The target is a WYL domain-containing protein from the Bacillus cereus group, possibly a single domain of it: MLTAAIENKNLHFQYESKSGVKTKHVHPIGVYAHDGLWYLPSYDYDRKKVLLYRIDRILSILSTEENEDTFMNLEEWFASSSNVVHSPTQLHVLLTTEGVRQCKSVPYLEEFVIVNEDGTGYINSTIDKGEINFITPLFYRLGKDAKVLEPKELIDGLRIRAKEVLHMYEDEKSC

The starting design is a minibinder of 80 residues: SRRLLDRILDRMEREERGIVAVLMTEEELEEILREAGRDFRLGEPIEYDGHRFVIPGVYRPADGDPDDPIMVIIIKLRRQ

A model of the two together, with the target as the first chain:
Amino acid sequence: MLTAAIENKNLHFQYESKSGVKTKHVHPIGVYAHDGLWYLPSYDYDRKKVLLYRIDRILSILSTEENEDTFMNLEEWFASSSNVVHSPTQLHVLLTTEGVRQCKSVPYLEEFVIVNEDGTGYINSTIDKGEINFITPLFYRLGKDAKVLEPKELIDGLRIRAKEVLHMYEDEKSC
Amino acid sequence: SRRLLDRILDRMEREERGIVAVLMTEEELEEILREAGRDFRLGEPIEYDGHRFVIPGVYRPADGDPDDPIMVIIIKLRRQ
Repeated sequence: MLTAAIENKNLHFQYESKSGVKTKHVHPIGVYAHDGLWYLPSYDYDRKKVLLYRIDRILSILSTEENEDTFMNLEEWFASSSNVVHSPTQLHVLLTTEGVRQCKSVPYLEEFVIVNEDGTGYINSTIDKGEINFITPLFYRLGKDAKVLEPKELIDGLRIRAKEVLHMYEDEKSC
Repeated sequence: SRRLLDRILDRMEREERGIVAVLMTEEELEEILREAGRDFRLGEPIEYDGHRFVIPGVYRPADGDPDDPIMVIIIKLRRQ
């Protein structure tokens, strides 16, 4: 019933969020039930990405309009956008015993860690290049306890962060 | 007790669906990726129990409420 009401339509609606009520402009791409609630995944025209809206938080529908680029389901959405991108790269990191402990405390990294008999360890796994920006601060925090061997993009990111910190402590007033 | 990934893949097979969207928690997604293998990869093909699939993306709640589920997209791939 709701799916039929929003078929081929863009919506403007008032949405209750943590920061208050805001007007949203979206292209709905489905309706899904989960644990007694209904969800509306939608391409958000202002934020330019797909977001998950709770239908019970939609206070009022302000207007609807016909959509010339109708994406009526997820299959059509993904087929049109060519969103399946594989950008594999190798993550190779040598870890001290302290590096092992710290990586194991991070759920994202824990399962990648291989521990040697002497308590040191390593990571040697294929990751997506899109993950590099997410993991760069994790490895920067480890400092000398994690030596990154690959990928080059991660090493470069670590070097940039180190330069930024160094610049914070340069004396601009000594002249 | 069946693993979440097994239930999802069995449902896709029964319903003859090449793509599904599944609402779950972040913890449940981490479990699926762990069950599929040690190499965590969004967008890379995964082989599991005779199934070949990819998880190209995850959609998150618009207002970032940690109590709200995420939506995980699973696409069934043809065998090579």

The target's site combines strands, which carry Tyr32, Tyr39 and the stretch from Val50 to Arg54, with helical residues including Arg57, Leu74, Glu75 and Phe78. All structures and outcomes here are computed rather than measured. Every change is made in the binder, starting from the best design so far, the running best.

## Trial 1: positions 59 and 73

We put valine in place of both Tyr59, on strand 3, and Ile73, on strand 4. The starting design has no reliable pose, so their original contacts are unknown. The pair is predicted to enhance affinity greatly, and this variant becomes the running best. Val59 rests against target Val50, Leu51 and Leu52, and Val73 against target Leu74 and Phe78. Smaller side chains may let the sheet settle onto this hydrophobic surface, though neither change can be credited alone.

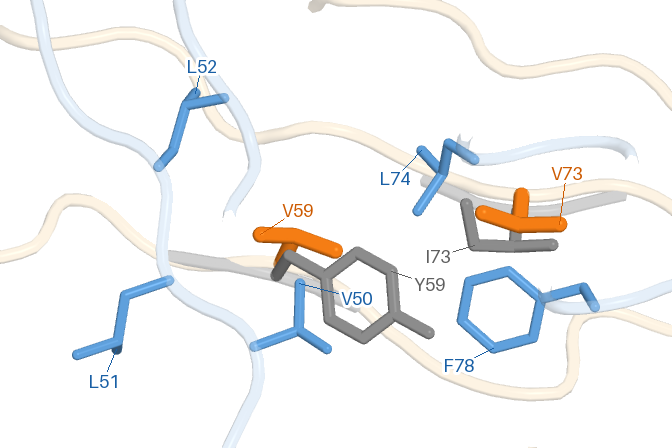
Valine in place of Tyr59 and Ile73, with old side chains gray, new ones orange, and target Val50, Leu51, Leu52, Leu74 and Phe78 blue. Here and below, any dashes link polar atoms that lie close in one sampled model; the discussion ignores those that don't recur across predictions.

## Trial 2: position 19

Valine goes in place of Ile19, which touches target Glu75 from strand 1. Predicted affinity comes out about even, and the running best stands. The pose shifts but the contact survives, suggesting that isoleucine's extra carbon is dispensable.

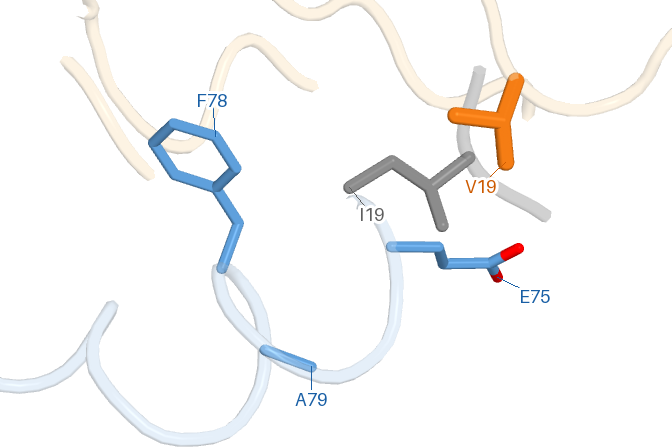
Valine in place of Ile19, with target Glu75, Phe78 and Ala79.

## Trial 3: position 68

Next is glutamate in place of Asp68, a loop residue salt-bridged to target Arg54 and Arg57. The binder is expected to bind much as before, so Asp68 stays. Both bridges persist in a shifted pose, and either length of acid seems to serve.

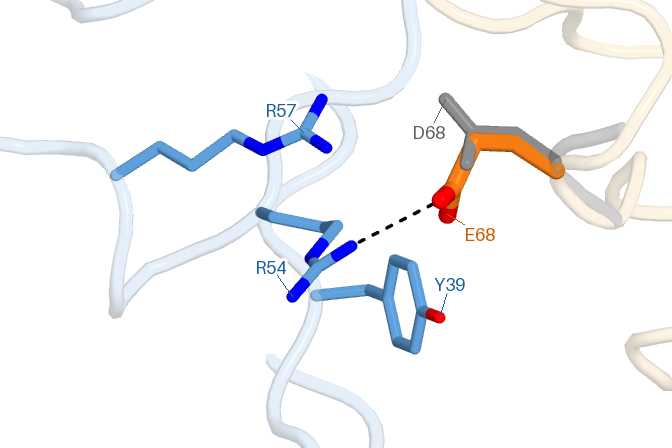
Glutamate in place of Asp68, with target Tyr39, Arg54 and Arg57.

## Trial 4: positions 17 and 63

Two loops change, with leucine in place of Arg17 and glycine in place of Asp63. Arg17 pairs with target Glu75, while Asp63 touches target Ser17 and pairs with target Arg57. Modelled affinity goes down sharply, and both changes are dropped. No dependable pose remains. Removing two charge pairs is a plausible cause, and glycine may also loosen its loop.

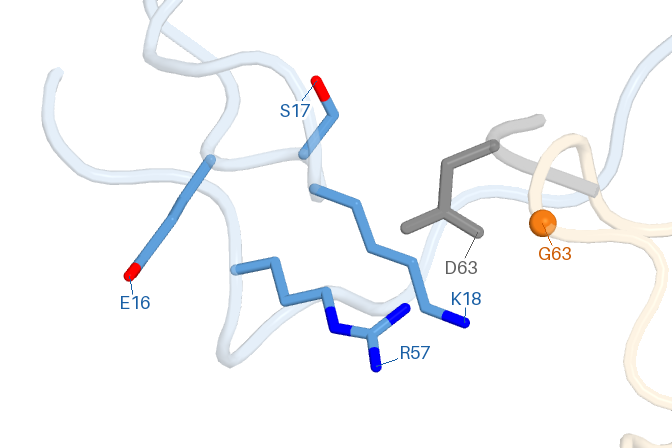
Glycine in place of Asp63, with target Ser17, Lys18 and Arg57.

## Trial 5: position 75

On strand 4, arginine goes in place of Ile75, which grazes target Phe78. This is predicted to enhance affinity, and Arg75 joins the running best. The arginine only brushes target Ala79, so the contacts do not explain the gain.

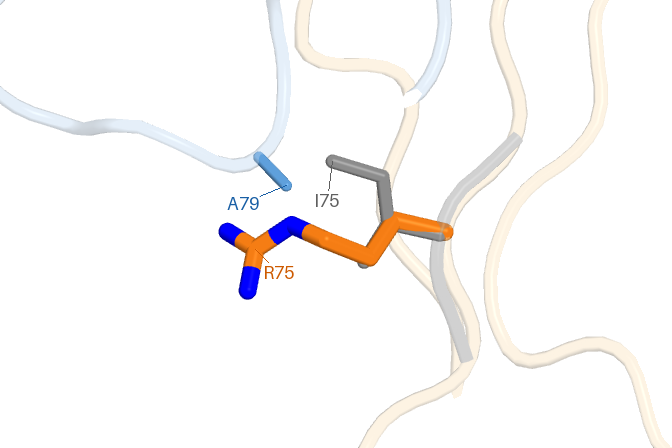
Arginine in place of Ile75, with target Ala79.

## Trial 6: positions 19, 25 and 56

Here we have valine in place of Ile19, serine in place of Thr25 and leucine in place of Pro56. Ile19 now lies against target Glu75, Phe78 and Ala79, Pro56 meets target Phe78, and Thr25 has no steady partner. Computed affinity comes out ahead, and all three are carried forward.

Val19 keeps only target Glu75, Ser25 stays unengaged, and Leu56 meets target Phe78. Leucine may suit strand 3 and the aromatic ring better than proline does, but its effect is not isolated.

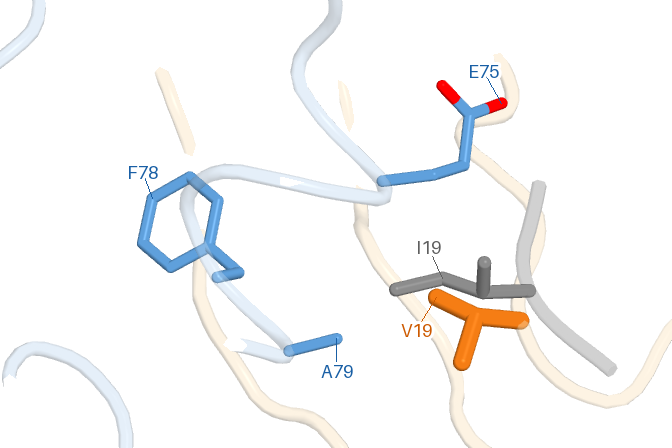
Valine in place of Ile19, with target Glu75, Phe78 and Ala79.

## Trial 7: positions 60 and 64

We try proline in place of Arg60 and aspartate in place of Gly64. Arg60 shares a backbone hydrogen bond with target Leu52, and Gly64 has no lasting contact. The binder is predicted to bind less readily, so neither is kept. The bond survives, but the pose shifts, parting binder Ala21 from target Glu75 and binder Val59 from target Leu74. Those losses may account for the decline.

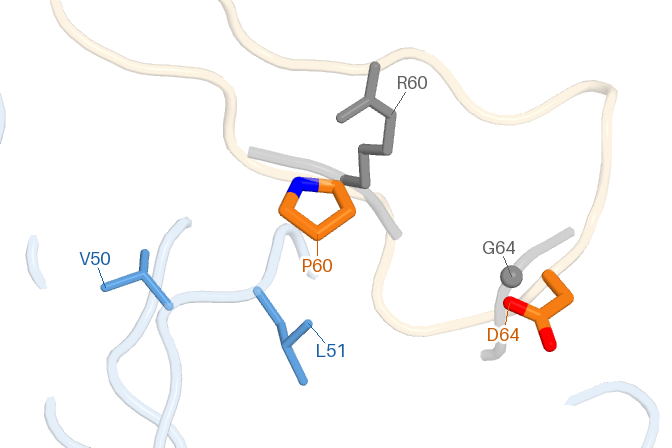
Proline in place of Arg60 and aspartate in place of Gly64, with target Val50 and Leu51.

## Trial 8: positions 60, 71 and 74

Proline in place of Arg60 now comes with alanine in place of Met71 and valine in place of Ile74. Arg60 has its backbone bond, Met71 nestles among target Tyr32, Pro41, Leu52 and Leu74, and binder Ile74 has no steady contact. Predicted affinity holds roughly steady, and the running best is unchanged.

Ala71 scarcely reaches the target. However, Pro60 adds target Leu51, and in the shifted pose binder Leu23 gains target Tyr32 and Leu52, perhaps covering for the methionine.

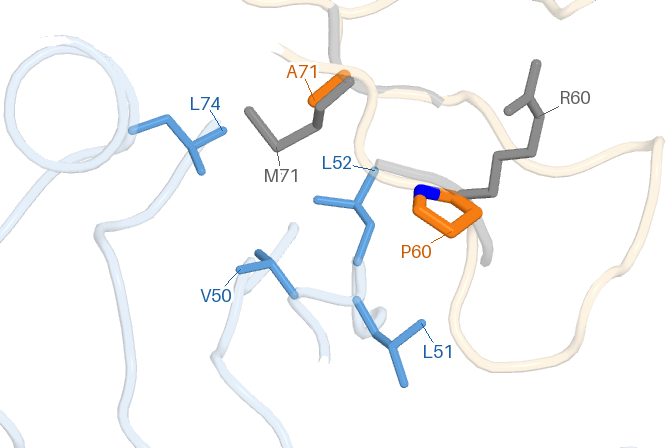
Alanine in place of Met71 and proline in place of Arg60, with target Leu51, Leu52 and Leu74.

## Trial 9: positions 26 and 60

Glutamine goes in place of Glu26, a helix residue without a regular target partner, and proline in place of Arg60, the backbone partner of target Leu52. The combination is predicted to reduce affinity and is set aside. Pro60 and binder Leu23 gain the same contacts as in trial 8, but binder Ala21 loses target Leu74 and Glu75. As in trial 7, displacing Ala21 may be the cost.

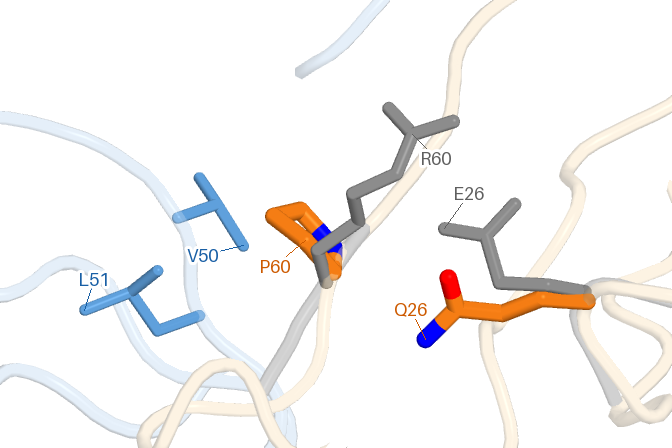
Proline in place of Arg60 and glutamine in place of Glu26, with target Val50 and Leu51.

## Trial 10: positions 60, 68 and 71

This trial puts glutamate in place of Arg60, isoleucine in place of Asp68 and alanine in place of Met71. The old residues supply, respectively, the backbone bond, the bridges to target Arg54 and Arg57, and hydrophobic packing. Modelled affinity comes out about even, and nothing is adopted.

Glu60 keeps the bond and adds a salt bridge to target Lys49. Ile68 lies against target Tyr39, Leu52 and Arg54, Ala71 touches little, and binder Leu23 again gains target Tyr32 and Leu52. The gains appear to offset the losses.

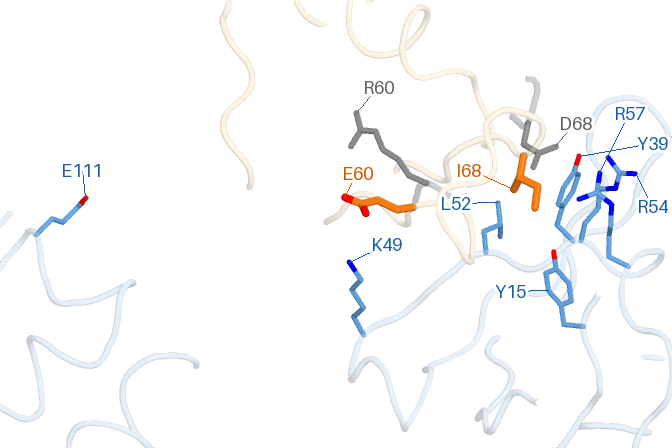
Isoleucine in place of Asp68 and glutamate in place of Arg60, with target Tyr39, Lys49, Leu52 and Arg54.

## Trial 11: positions 20 and 60

Leucine goes in place of Val20, which skims target Glu75, and proline in place of Arg60, bonded to target Leu52. The binder is expected to bind about as before, and the running best stays. Leu20 remains marginal. Pro60 touches target Leu51 and keeps the bond, presumably through its carbonyl, since proline has no amide hydrogen to donate.

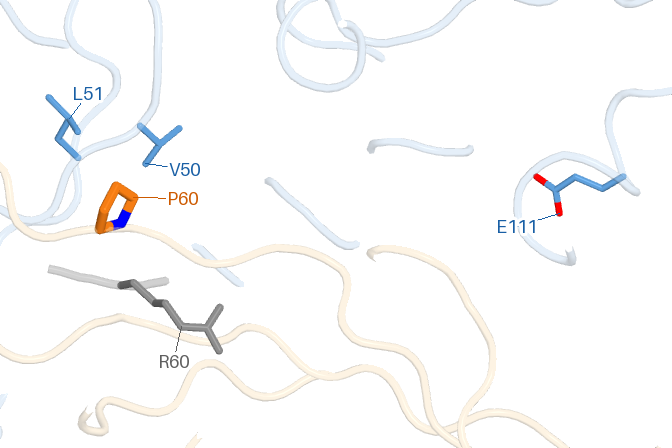
Proline in place of Arg60, with target Val50, Leu51 and Glu111.

## Trial 12: positions 68 and 71

We take isoleucine in place of Asp68, partner of target Arg54 and Arg57, and alanine in place of Met71, which sits on the hydrophobic patch. Computed affinity goes down steeply, and the pair is discarded. Ile68 meets target Tyr39 and Arg54, Ala71 hardly reaches target Leu74, and binder Arg17 and Asp63 lose their original salt bridges.

Only Glu60 separates trial 10 from this variant. It therefore compensates in this setting, possibly through its bridge to target Lys49.

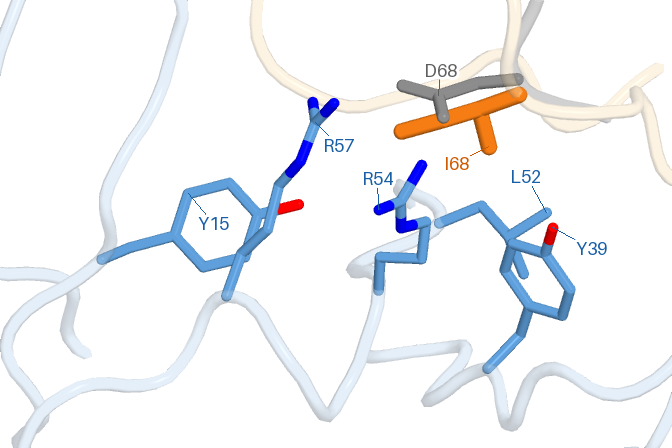
Isoleucine in place of Asp68, with target Tyr39, Arg54 and Arg57.

## Trial 13: positions 20 and 42

Methionine goes in place of Val20 and valine in place of Leu42. Val20 lightly touches target Glu75, as Leu42 does target Pro88 and Thr126. The changes are predicted to roughly preserve affinity and are not kept. Met20 stays marginal and Val42 has no steady contact, suggesting that both positions are peripheral.

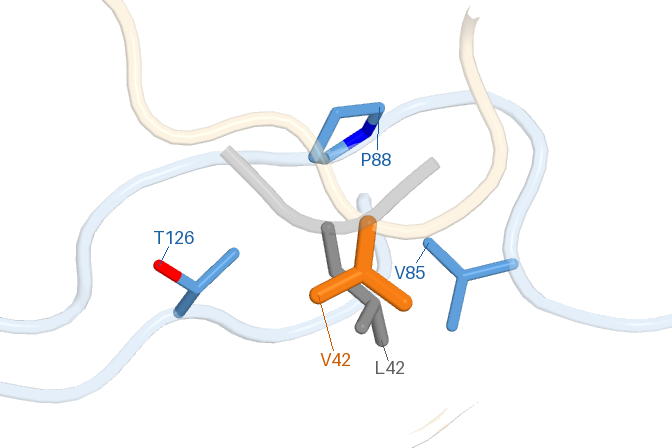
Valine in place of Leu42, with target Val85, Pro88 and Thr126.

## Trial 14: positions 69 and 71

Consider aspartate in place of Pro69 and phenylalanine in place of Met71. Pro69 rests on target His34 and Tyr39, and Met71 on target Tyr32, Pro41, Leu52 and Leu74. Predicted affinity comes out behind, so both originals stay. Asp69 only grazes target Leu52, while Phe71 trades target Pro41 for Tyr39. Lost proline packing or a poorly fitting rigid ring could be responsible.

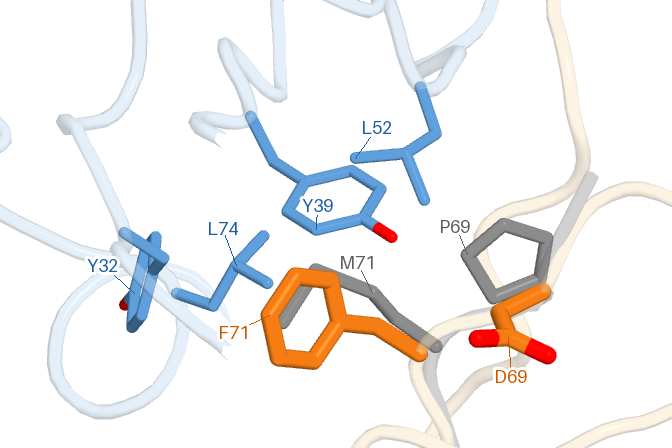
Phenylalanine in place of Met71 and aspartate in place of Pro69, with target Tyr32, Tyr39, Leu52 and Leu74.

## Trial 15: positions 59, 73 and 75

Leucine goes in place of both Val59 and Val73, and tryptophan in place of Arg75. Both valines touch target Leu74 and Phe78, Val59 also meets target Val50 to Leu52, and Arg75 brushes target Ala79. The binder is predicted to bind far less readily, and all three are dropped. No reliable pose emerges. Added bulk probably crowds a close fit, consistent with trial 1.

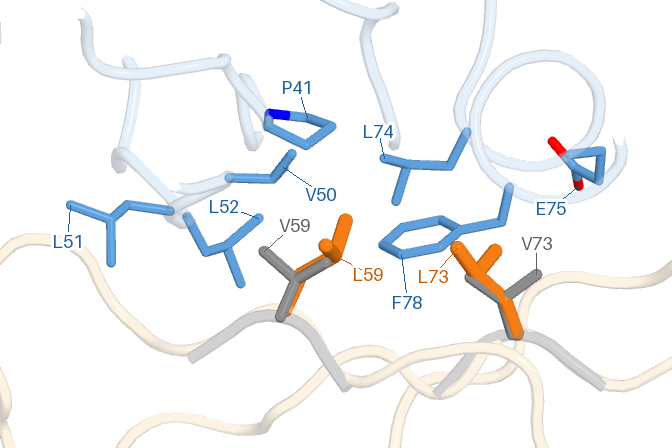
Leucine in place of Val59 and Val73, with target Val50, Leu52, Leu74 and Phe78.

## Trial 16: positions 21, 60 and 62

We put proline in place of Ala21, lysine in place of Arg60 and glycine in place of Ala62. Ala21 touches target Tyr32, Leu74 and Glu75, its backbone hydrogen-bonding to the last. Arg60 and Ala62 bond to target Leu52, and Ala62 also contacts target Arg47, Leu51 and Tyr53. Modelled affinity goes down, and the running best stands.

Pro21 loses target Glu75, as might follow from its missing amide hydrogen. Lys60 and Gly62 keep their backbone bonds, but glycine gives up alanine's packing. Either loss could matter.

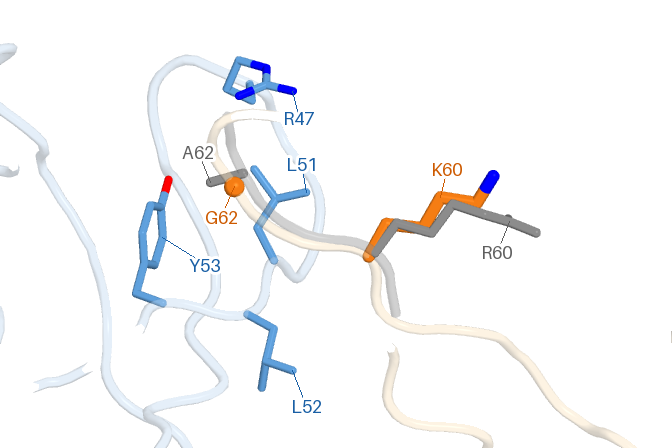
Glycine in place of Ala62 and lysine in place of Arg60, with target Arg47, Leu51, Leu52 and Tyr53.

## Trial 17: positions 59 and 65

Lysine goes in place of Val59, amid the hydrophobic patch, and asparagine in place of Asp65, which touches target Lys18 and pairs with target Arg57. The changes are predicted to reduce affinity greatly and are discarded. The binder has no trustworthy pose. Burying a charge is the likelier cause, since the Asp65 bridge disappears at little cost in trials 3, 8 and 11.

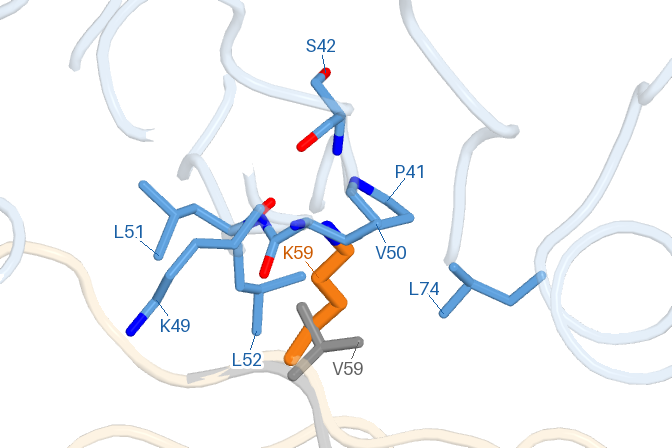
Lysine in place of Val59, with target Val50, Leu51, Leu52 and Leu74.

## Trial 18: positions 23 and 62

We try methionine in place of Leu23, which lies against target His34 and Tyr39, and tyrosine in place of Ala62, which contacts target Arg47 and Leu51 to Tyr53. Computed affinity comes out about even, and neither is kept. Met23 has the same partners, and Tyr62 additionally reaches target Tyr15 and Lys24. The pose shifts and binder Asp63 loses its bridge to target Arg57, perhaps cancelling any benefit.

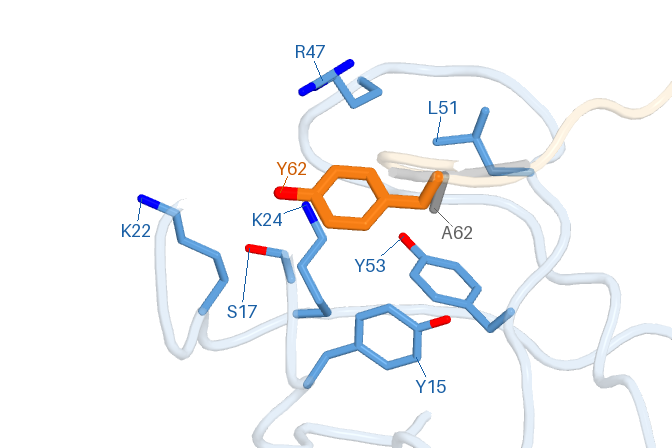
Tyrosine in place of Ala62, with target Tyr15, Lys24, Arg47, Leu51 and Tyr53.

## The resulting design

The overall best comes from trial 6 and carries Val19, Ser25, Leu56, Val59, Val73 and Arg75. It has a confidently modelled interface and is predicted to bind far better than the start.

Its sequence is: SRRLLDRILDRMEREERGVVAVLMSEEELEEILREAGRDFRLGEPIEYDGHRFVILGVVRPADGDPDDPIMVVIRKLRRQ

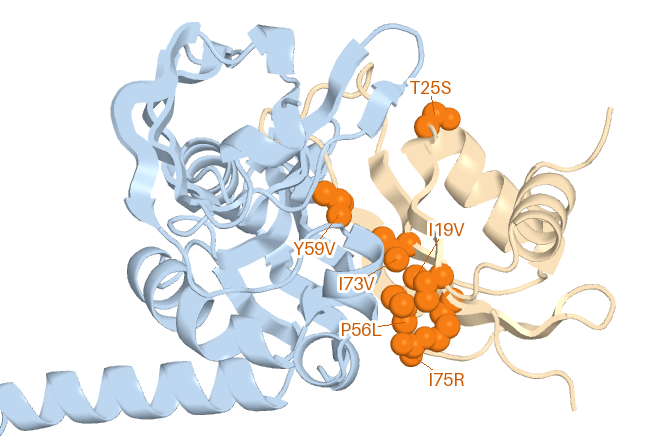
The whole final complex, with the target pale blue, the binder pale orange and side chains that differ from the start as orange spheres.

The predictions favor compact hydrophobic side chains at binder positions 59 and 73, facing the patch formed by target Val50 to Leu52, Leu74 and Phe78. Binder Leu23, Leu56, Pro69 and Met71 extend this packing. Alanine suits binder positions 21 and 62, whose backbones bond to target Glu75 and Leu52, respectively. Position 60 keeps its backbone bond with varied side chains.

Around this core, the predictions favor complementary charges: acids at binder positions 63, 65 and 68 toward the target's Arg54 and Arg57 region, and binder Arg17 toward target Glu75. They argue against bulk or charge in the valine core, proline at 21 with glycine at 62, and removing several salt bridges or packing contacts without compensation. These cautions come from combined changes, so each residue's share remains uncertain.